How do you hold on to a hydrophobic patch that is bordered by charged side chains? That is the problem posed by this site on a bacterial plasmid stabilization protein. It offers a strand edge with backbone groups available for hydrogen bonding and a nonpolar surface across the neighbouring helices, with lysines, arginines and glutamates close by.

The target sequence: MYEILLERQAEKDLKRLPPVIFARIISHLKGLAENPKPVGCRKIVGAEYDWRIRVGDYRIIYELDDKLHTVKVWRIKHRREAYR

The starting design, a 66-residue minibinder: RERISLRTLDREFNRILRAARARMARAGLADQEGMLQRLLRTSANVDDFIRRFDRVMNRAERRGLQ

Modelled complex:
Amino acid sequence: MYEILLERQAEKDLKRLPPVIFARIISHLKGLAENPKPVGCRKIVGAEYDWRIRVGDYRIIYELDDKLHTVKVWRIKHRREAYR
Amino acid sequence: RERISLRTLDREFNRILRAARARMARAGLADQEGMLQRLLRTSANVDDFIRRFDRVMNRAERRGLQ
């Protein structure tokens, strides 16, 4: 089991989302505690520990630490903004 | 300063939904889940949902007093 931690900006990102999207993203984040590399996850180019998953039009950007068994969520961005 | 636990946010959101449904039931609106779902879909964020839900319920509760 991995501990899921939200960095301050990720918390702010979540709180600005429509409630339906908020609930969907929370559900996927809970899944990362069981499996931090779910089907469809991708390693971010140029980042040794950073990963991305998709939830609808949004991307969850997180850092995976296998030694500490933690997932630190950095950002939750709309796919248009995640590209920039 | 401190990271927040996912569990804390999830628990708070579920508490908000439970409270909303309980208030609907007390007002005789337990069968109005469609209204609740519409507010969840159309609100800009959770705070906006709370404000809009409160407004709808205040009107319904006042009509019940008339």

Everything I say about structures and outcomes comes from computational prediction, and none of it has been measured.

At the start, binder I4 pairs its backbone with target L6, and binder R3 forms a salt bridge with target E7. From the binder's first helix, L6 sits against target I4, I26, L29 and K30, L9 covers target L6, D10 pairs with target K30, and F13 meets target P19 and F22. The other two helices and their connecting loop gather around target R16, P19 and V20. I compare each mutant with the best design so far, which I call the template.

The L40->I/R41->L mutant should bind more tightly than the starting design, according to the prediction. Both swaps are in the binder's second helix and keep their partners, target P19 for position 40 and target V20 for position 41. Leucine plausibly suits a valine neighbour better than charged arginine does, though this pair alone cannot apportion the credit. Binder L6 also takes over from binder I4 in packing against target L6. This becomes the template.

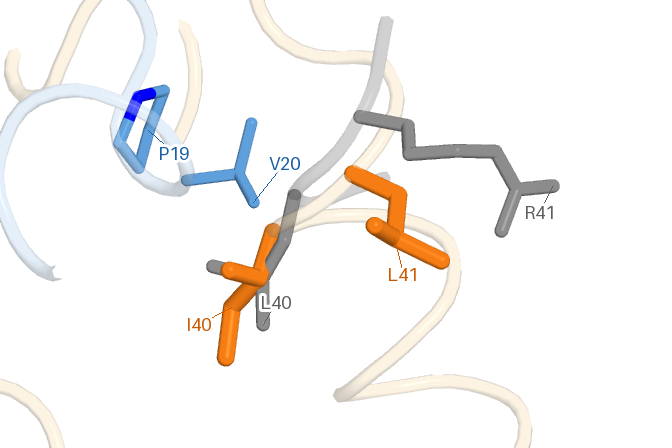
L40->I/R41->L beside target P19 and V20, with old side chains gray, new ones orange and target residues blue. Throughout, dashed lines are the polar contacts of just the one model drawn; the description keeps to bonds found in a majority of the models.

For E2->L/I40->L, binding is predicted to be weaker than the template's. Binder position 2, in the opening loop, keeps its backbone hydrogen bond to target R8, and position 40 still meets target P19. Binder L6 loses its packing with target L6, but either swap could be responsible.

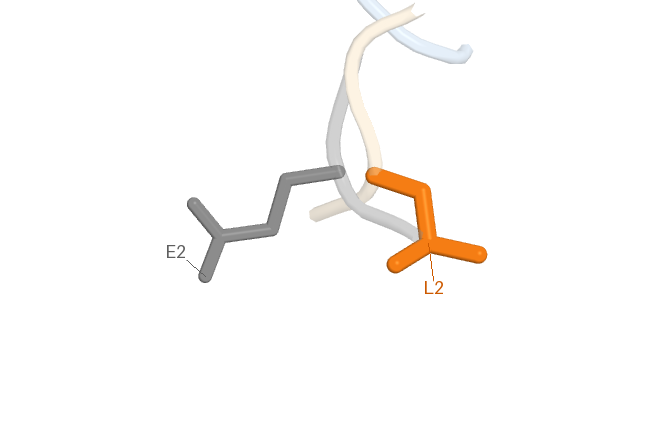
E2->L, with no target residue near enough to be drawn.

Once L41->R is introduced, the modelled interaction weakens. Binder L41 rests against target V20, whereas the restored arginine only grazes it. This single swap shows that the leucine contributes in its own right, probably through nonpolar contact with the valine, so it stays.

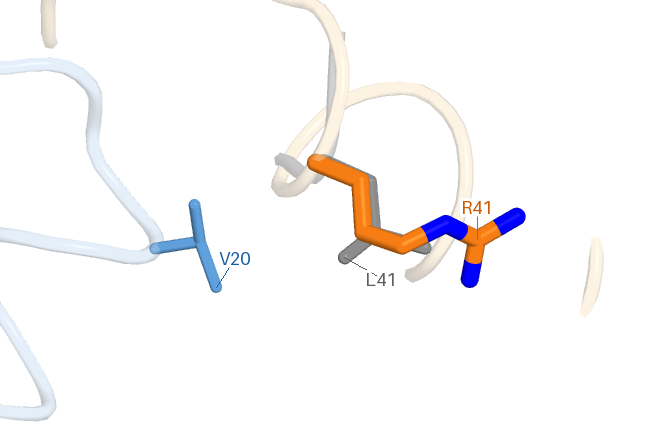
L41->R beside target V20.

E2->L/L9->F appears highly detrimental to predicted binding. In the template, binder E2 hydrogen bonds through its backbone to target R8 and binder L9 lies on target L6. The mutant cannot be placed reliably, so there are no new contacts to interpret. A rigid ring may fit poorly in the leucine's space, but that is a guess.

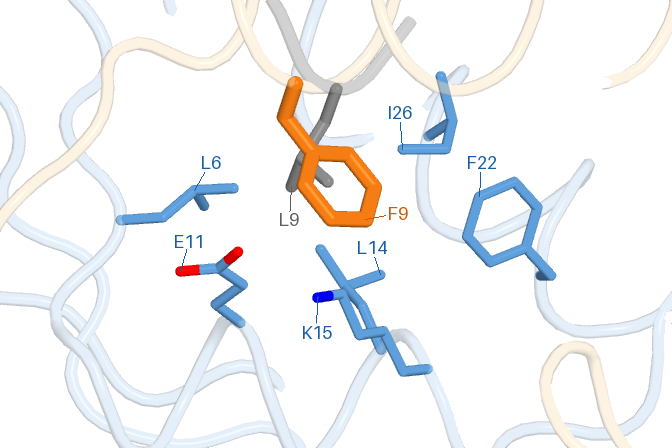
L9->F among target L6, E11, L14, K15, F22 and I26.

Mutant R1->K/V46->T gives a large predicted affinity loss. Binder R1 has a salt bridge to target E11, while lysine finds no stable partner, and the backbone bond from binder E2 to target R8 goes too. In the third helix, threonine puts a hydroxyl in place of a valine methyl, still brushing target K15, L17 and P19 but no longer F22. Both a loosened terminus and the added polarity could hurt.

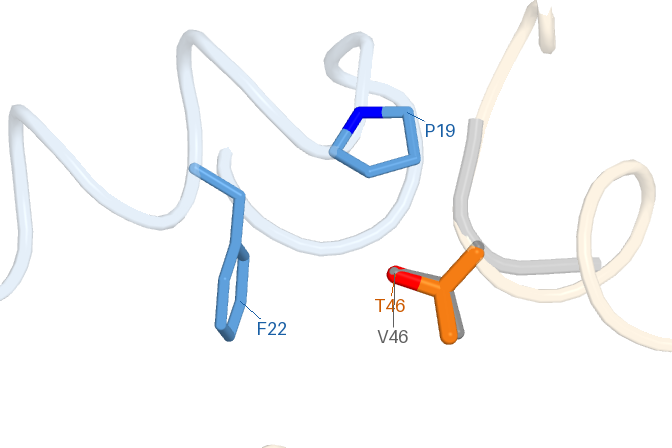
V46->T beside target P19 and F22.

Relative to the template, E12->P/N45->Q is expected to make a far poorer binder. Binder E12 only skims target K15, and binder N45 leans on target R16 from a loop. No dependable pose emerges for the mutant. I suspect the proline, which lacks the backbone NH that the first helix needs, though its effect is not isolated.

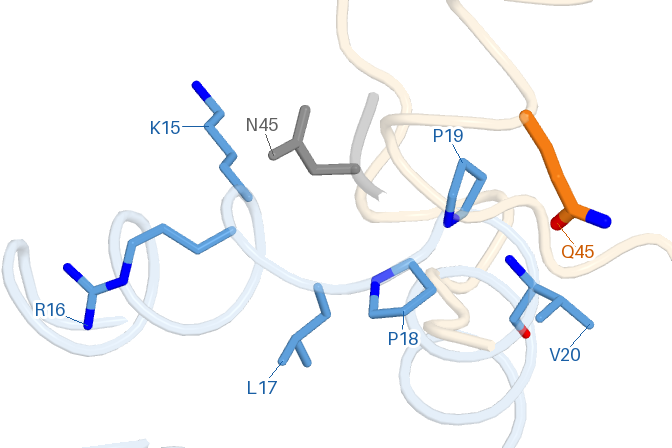
N45->Q near target R16 and its neighbours, with the mutant laid onto the template's pose.

The L9->W/V46->E mutant is predicted to bind much less tightly than the template. Binder L9 covers target L6 and binder V46 lies lightly against target P19 and F22, but the mutant's placement is too uncertain to read. A bulky indole could crowd the first spot, and a carboxylate would be costly to bury at the second.

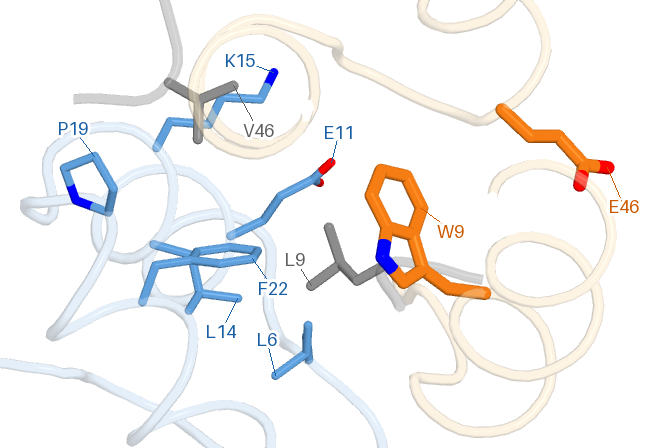
L9->W/V46->E with target L6, E11, L14, K15, P19 and F22.

With R1->K/L6->F, computed binding comes out weaker than the template's. Binder F6 reaches the same target residues as the leucine but loses its backbone hydrogen bond to target I4, perhaps because the ring displaces the chain. Binder K1 again lacks the salt bridge to target E11, and the backbone bond to target R8 disappears. New packing elsewhere, including binder L9 on target L14, does not make up the difference.

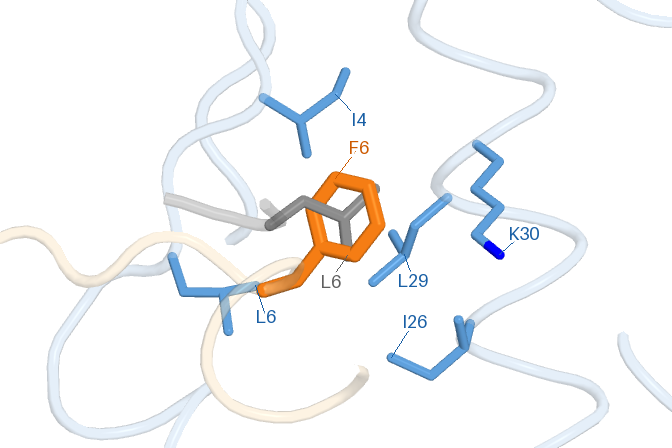
L6->F among target I4, L6, I26, L29 and K30.

Once D31->G is introduced, the predicted interaction persists essentially unaltered. Neither residue makes lasting contact with the target from this binder loop, which fits the indifference to losing a charge and gaining flexibility. The swap is not carried forward.

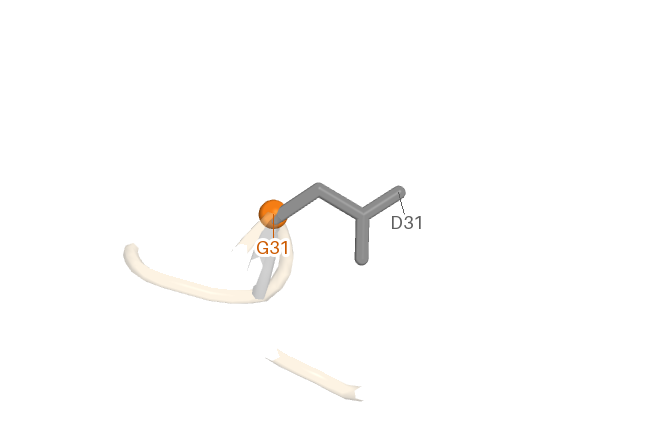
D31->G, with no target residue within drawing range.

I4->Y/L9->R appears very damaging to modelled binding. Binder I4 normally pairs with the backbone of target L6 and touches target E11, while binder L9 packs against that same target leucine. The mutant has no trustworthy pose. Putting a charge on this nonpolar spot is a plausible cause, but the larger tyrosine could also disturb the strand pairing.

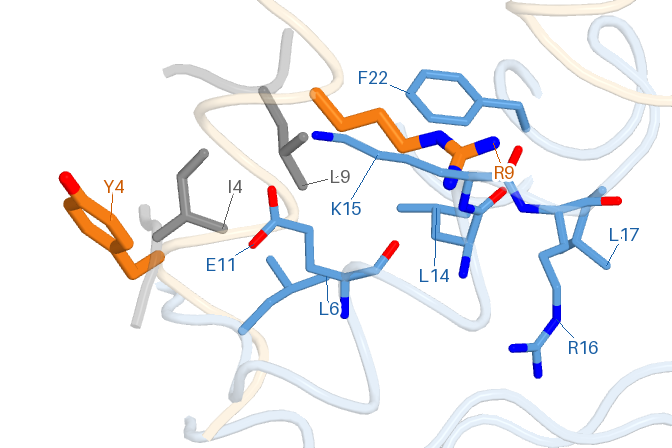
I4->Y/L9->R laid onto the template's pose, near target residues including L6, E11, L14 and F22.

Mutant I40->L gives a predicted affinity loss. Either isomer touches target P19, and binder F13 and V46 even gain packing there. Farther away, though, the backbone bonds from binder E2 to target R8 and from binder L6 to target I4 are lost. My inference is that, in this template, the branching at position 40 affects how the whole binder sits. Isoleucine stays.

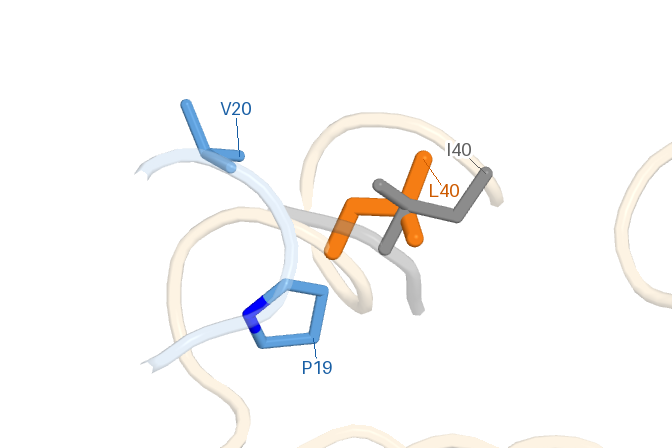
I40->L beside target P19 and V20.

Relative to the template, L6->W/L41->V makes a much poorer binder in the prediction. Like phenylalanine, binder W6 keeps the leucine's packing partners while giving up the backbone bond to target I4. The backbone bond to target R8 and binder R3's salt bridge to target E7 also vanish. Meanwhile the shorter binder V41 loses hold of target V20, so too much bulk at one position and too little reach at the other may both count.

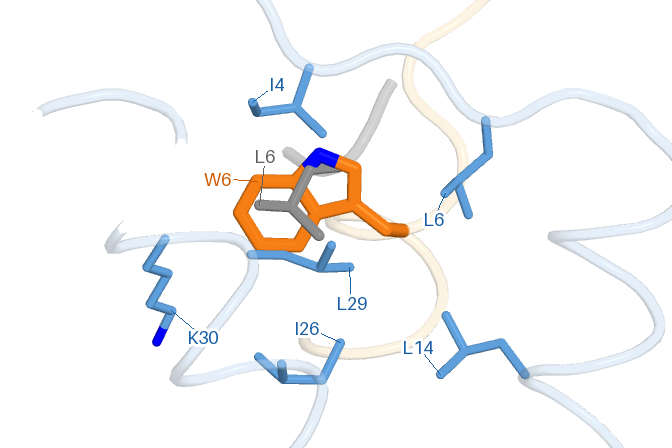
L6->W among target I4, L6, L14, I26, L29 and K30.

The L41->M/S43->D mutant is expected to bind far less tightly than the template. Binder L41 and the loop residue S43 cover target V20 and P19 respectively, and the mutant settles into no convincing arrangement. Aspartate against a proline ring seems chemically unfavorable, although I cannot exclude the methionine.

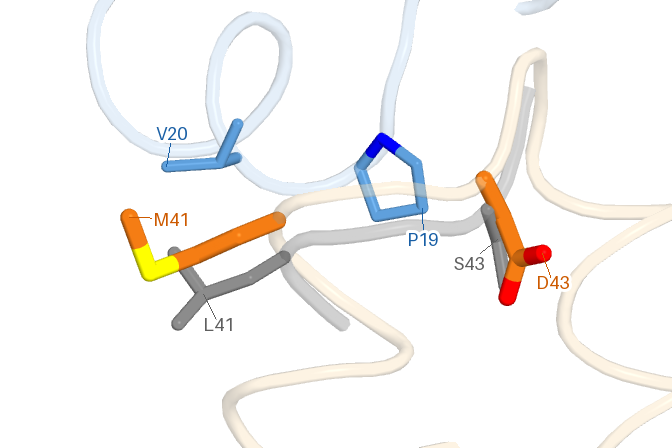
L41->M/S43->D beside target P19 and V20.

For V46->I, binding is predicted to be stronger than the template's. Binder V46 makes only glancing contact with target K15, L17, P19 and F22, whereas isoleucine packs properly against target P19 and F22. One extra carbon apparently closes a gap while keeping the side chain nonpolar and branched. This is the new template.

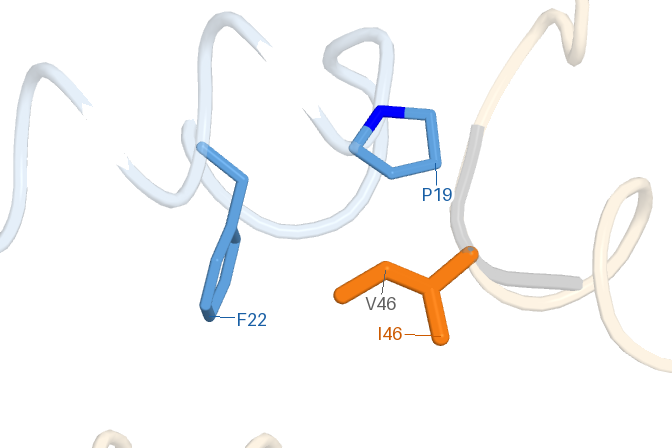
V46->I beside target P19 and F22.

Once E2->K/I40->L is introduced, the modelled interaction strengthens. The contacts do not explain why. Binder K2 merely brushes target R8 where glutamate had a backbone bond, and binder L40 keeps target P19 but drops the contact with target V20 that isoleucine makes in this template. Since I40->L alone did worse earlier, either the lysine helps or binder I46 changes what position 40 prefers. Both swaps are carried forward.

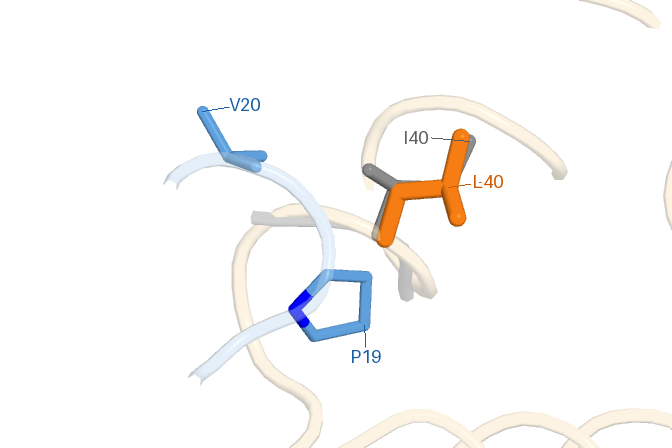
I40->L with target P19 and V20.

L9->F/N45->Q appears strongly detrimental to predicted binding. Binder L9 now touches target L6, F22 and I26, and phenylalanine adds target E11 and L14. However, binder L6 loses target L6 and I26, suggesting that the ring gains its contacts at a neighbour's expense. Binder Q45 still meets target R16, though it may share the blame.

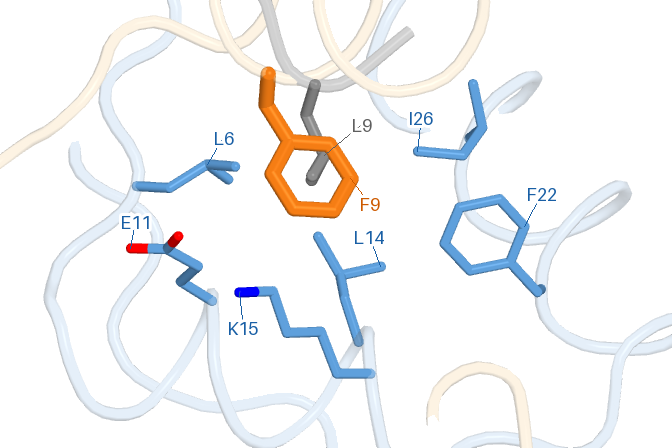
L9->F with target L6, E11, L14, K15, F22 and I26.

Mutant L9->K/L41->I gives a large predicted affinity loss. Binder K9 gains a salt bridge to target E11 and keeps target L6, but leaves target F22 and I26. Binder I41 hardly reaches target V20. The new ion pair apparently cannot repay the nonpolar packing lost in these two places.

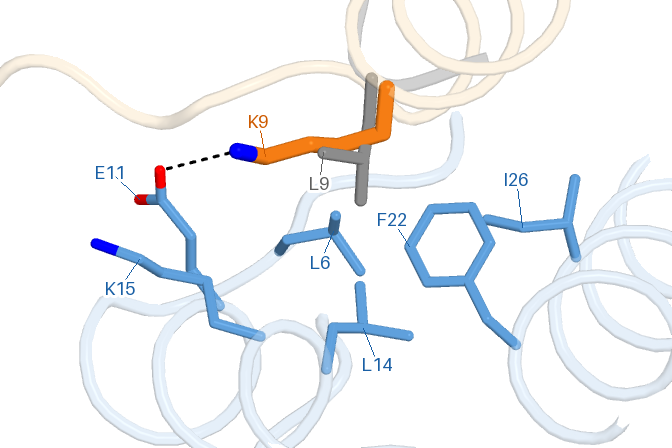
L9->K among target L6, E11, L14, K15, F22 and I26.

Relative to the template, L6->V/N45->T is predicted to make a better binder. Binder V6 gives up target L6 and K30 but retains target I4, I26 and L29, along with the backbone bond to target I4. Binder I4 gains packing on target L6, and binder T45 keeps target R16. The smaller valine may let the loop settle against the strand, but the threonine's share is unknown. Both swaps join the template.

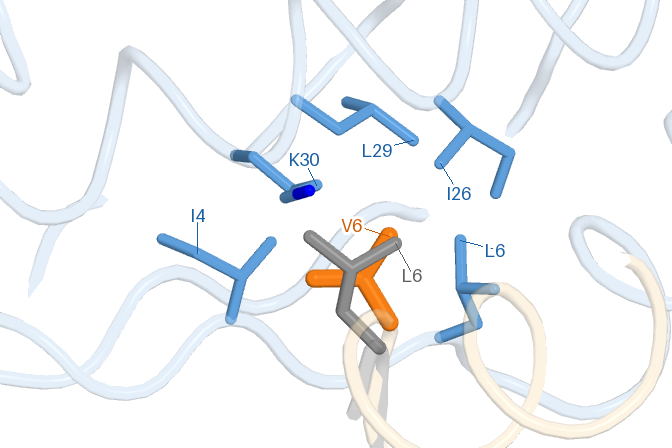
L6->V among target I4, L6, I26, L29 and K30.

The R7->E/F49->I mutant should, by the prediction, bind much less tightly than the template. In the first helix, binder position 7 trades a faint contact with target M1 for packing on target K30. In the third, binder I49 presses on target P19, which phenylalanine only grazed, while binder L40 loses that proline. These contacts hardly explain so large a drop, though removing the ring might disturb the binder's own core. Neither swap is kept.

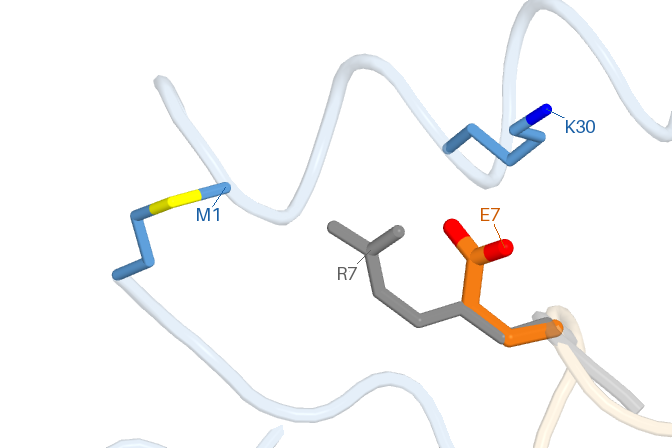
R7->E near target M1 and K30.

The best design overall is therefore the L6->V/N45->T mutant, which differs from the start by E2->K/L6->V/R41->L/N45->T/V46->I. It is predicted to bind far better than the starting design, with a confidently modelled interface.

Its sequence: RKRISVRTLDREFNRILRAARARMARAGLADQEGMLQRLLLTSATIDDFIRRFDRVMNRAERRGLQ

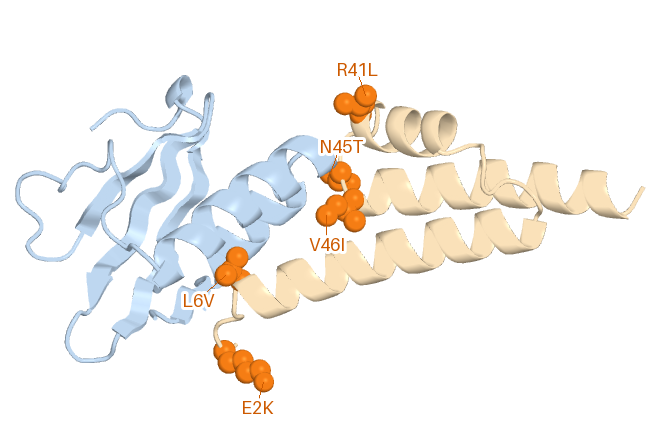
The whole final complex, with the target pale blue, the binder pale orange and side chains that differ from the start as orange spheres.

For this target, the predictions favor a binder that pairs with the strand edge and covers the nonpolar surface with closely sized side chains. Binder positions 4 and 6 supply backbone bonds to target L6 and I4, flanked by salt bridges from binder R3 to target E7 and binder D10 to target K30. Binder F13, L40, S43 and I46 surround target P19. The clearest preferences, backed by single swaps, are leucine at binder position 41 against target V20 and isoleucine at 46 against target P19 and F22. Binder position 40 takes leucine or isoleucine depending on the rest of the sequence.

Paired swaps suggest, less firmly, a compact aliphatic residue at binder position 6 and leucine at 9. On the same evidence, the predictions argue against aromatics at either position, positive charge at 9, acids at 43 or 46, proline within the first helix, and replacing binder R1 with lysine. Extra local contacts are a poor guide by themselves, so check what each swap does to the backbone pairing and packing across the rest of the interface.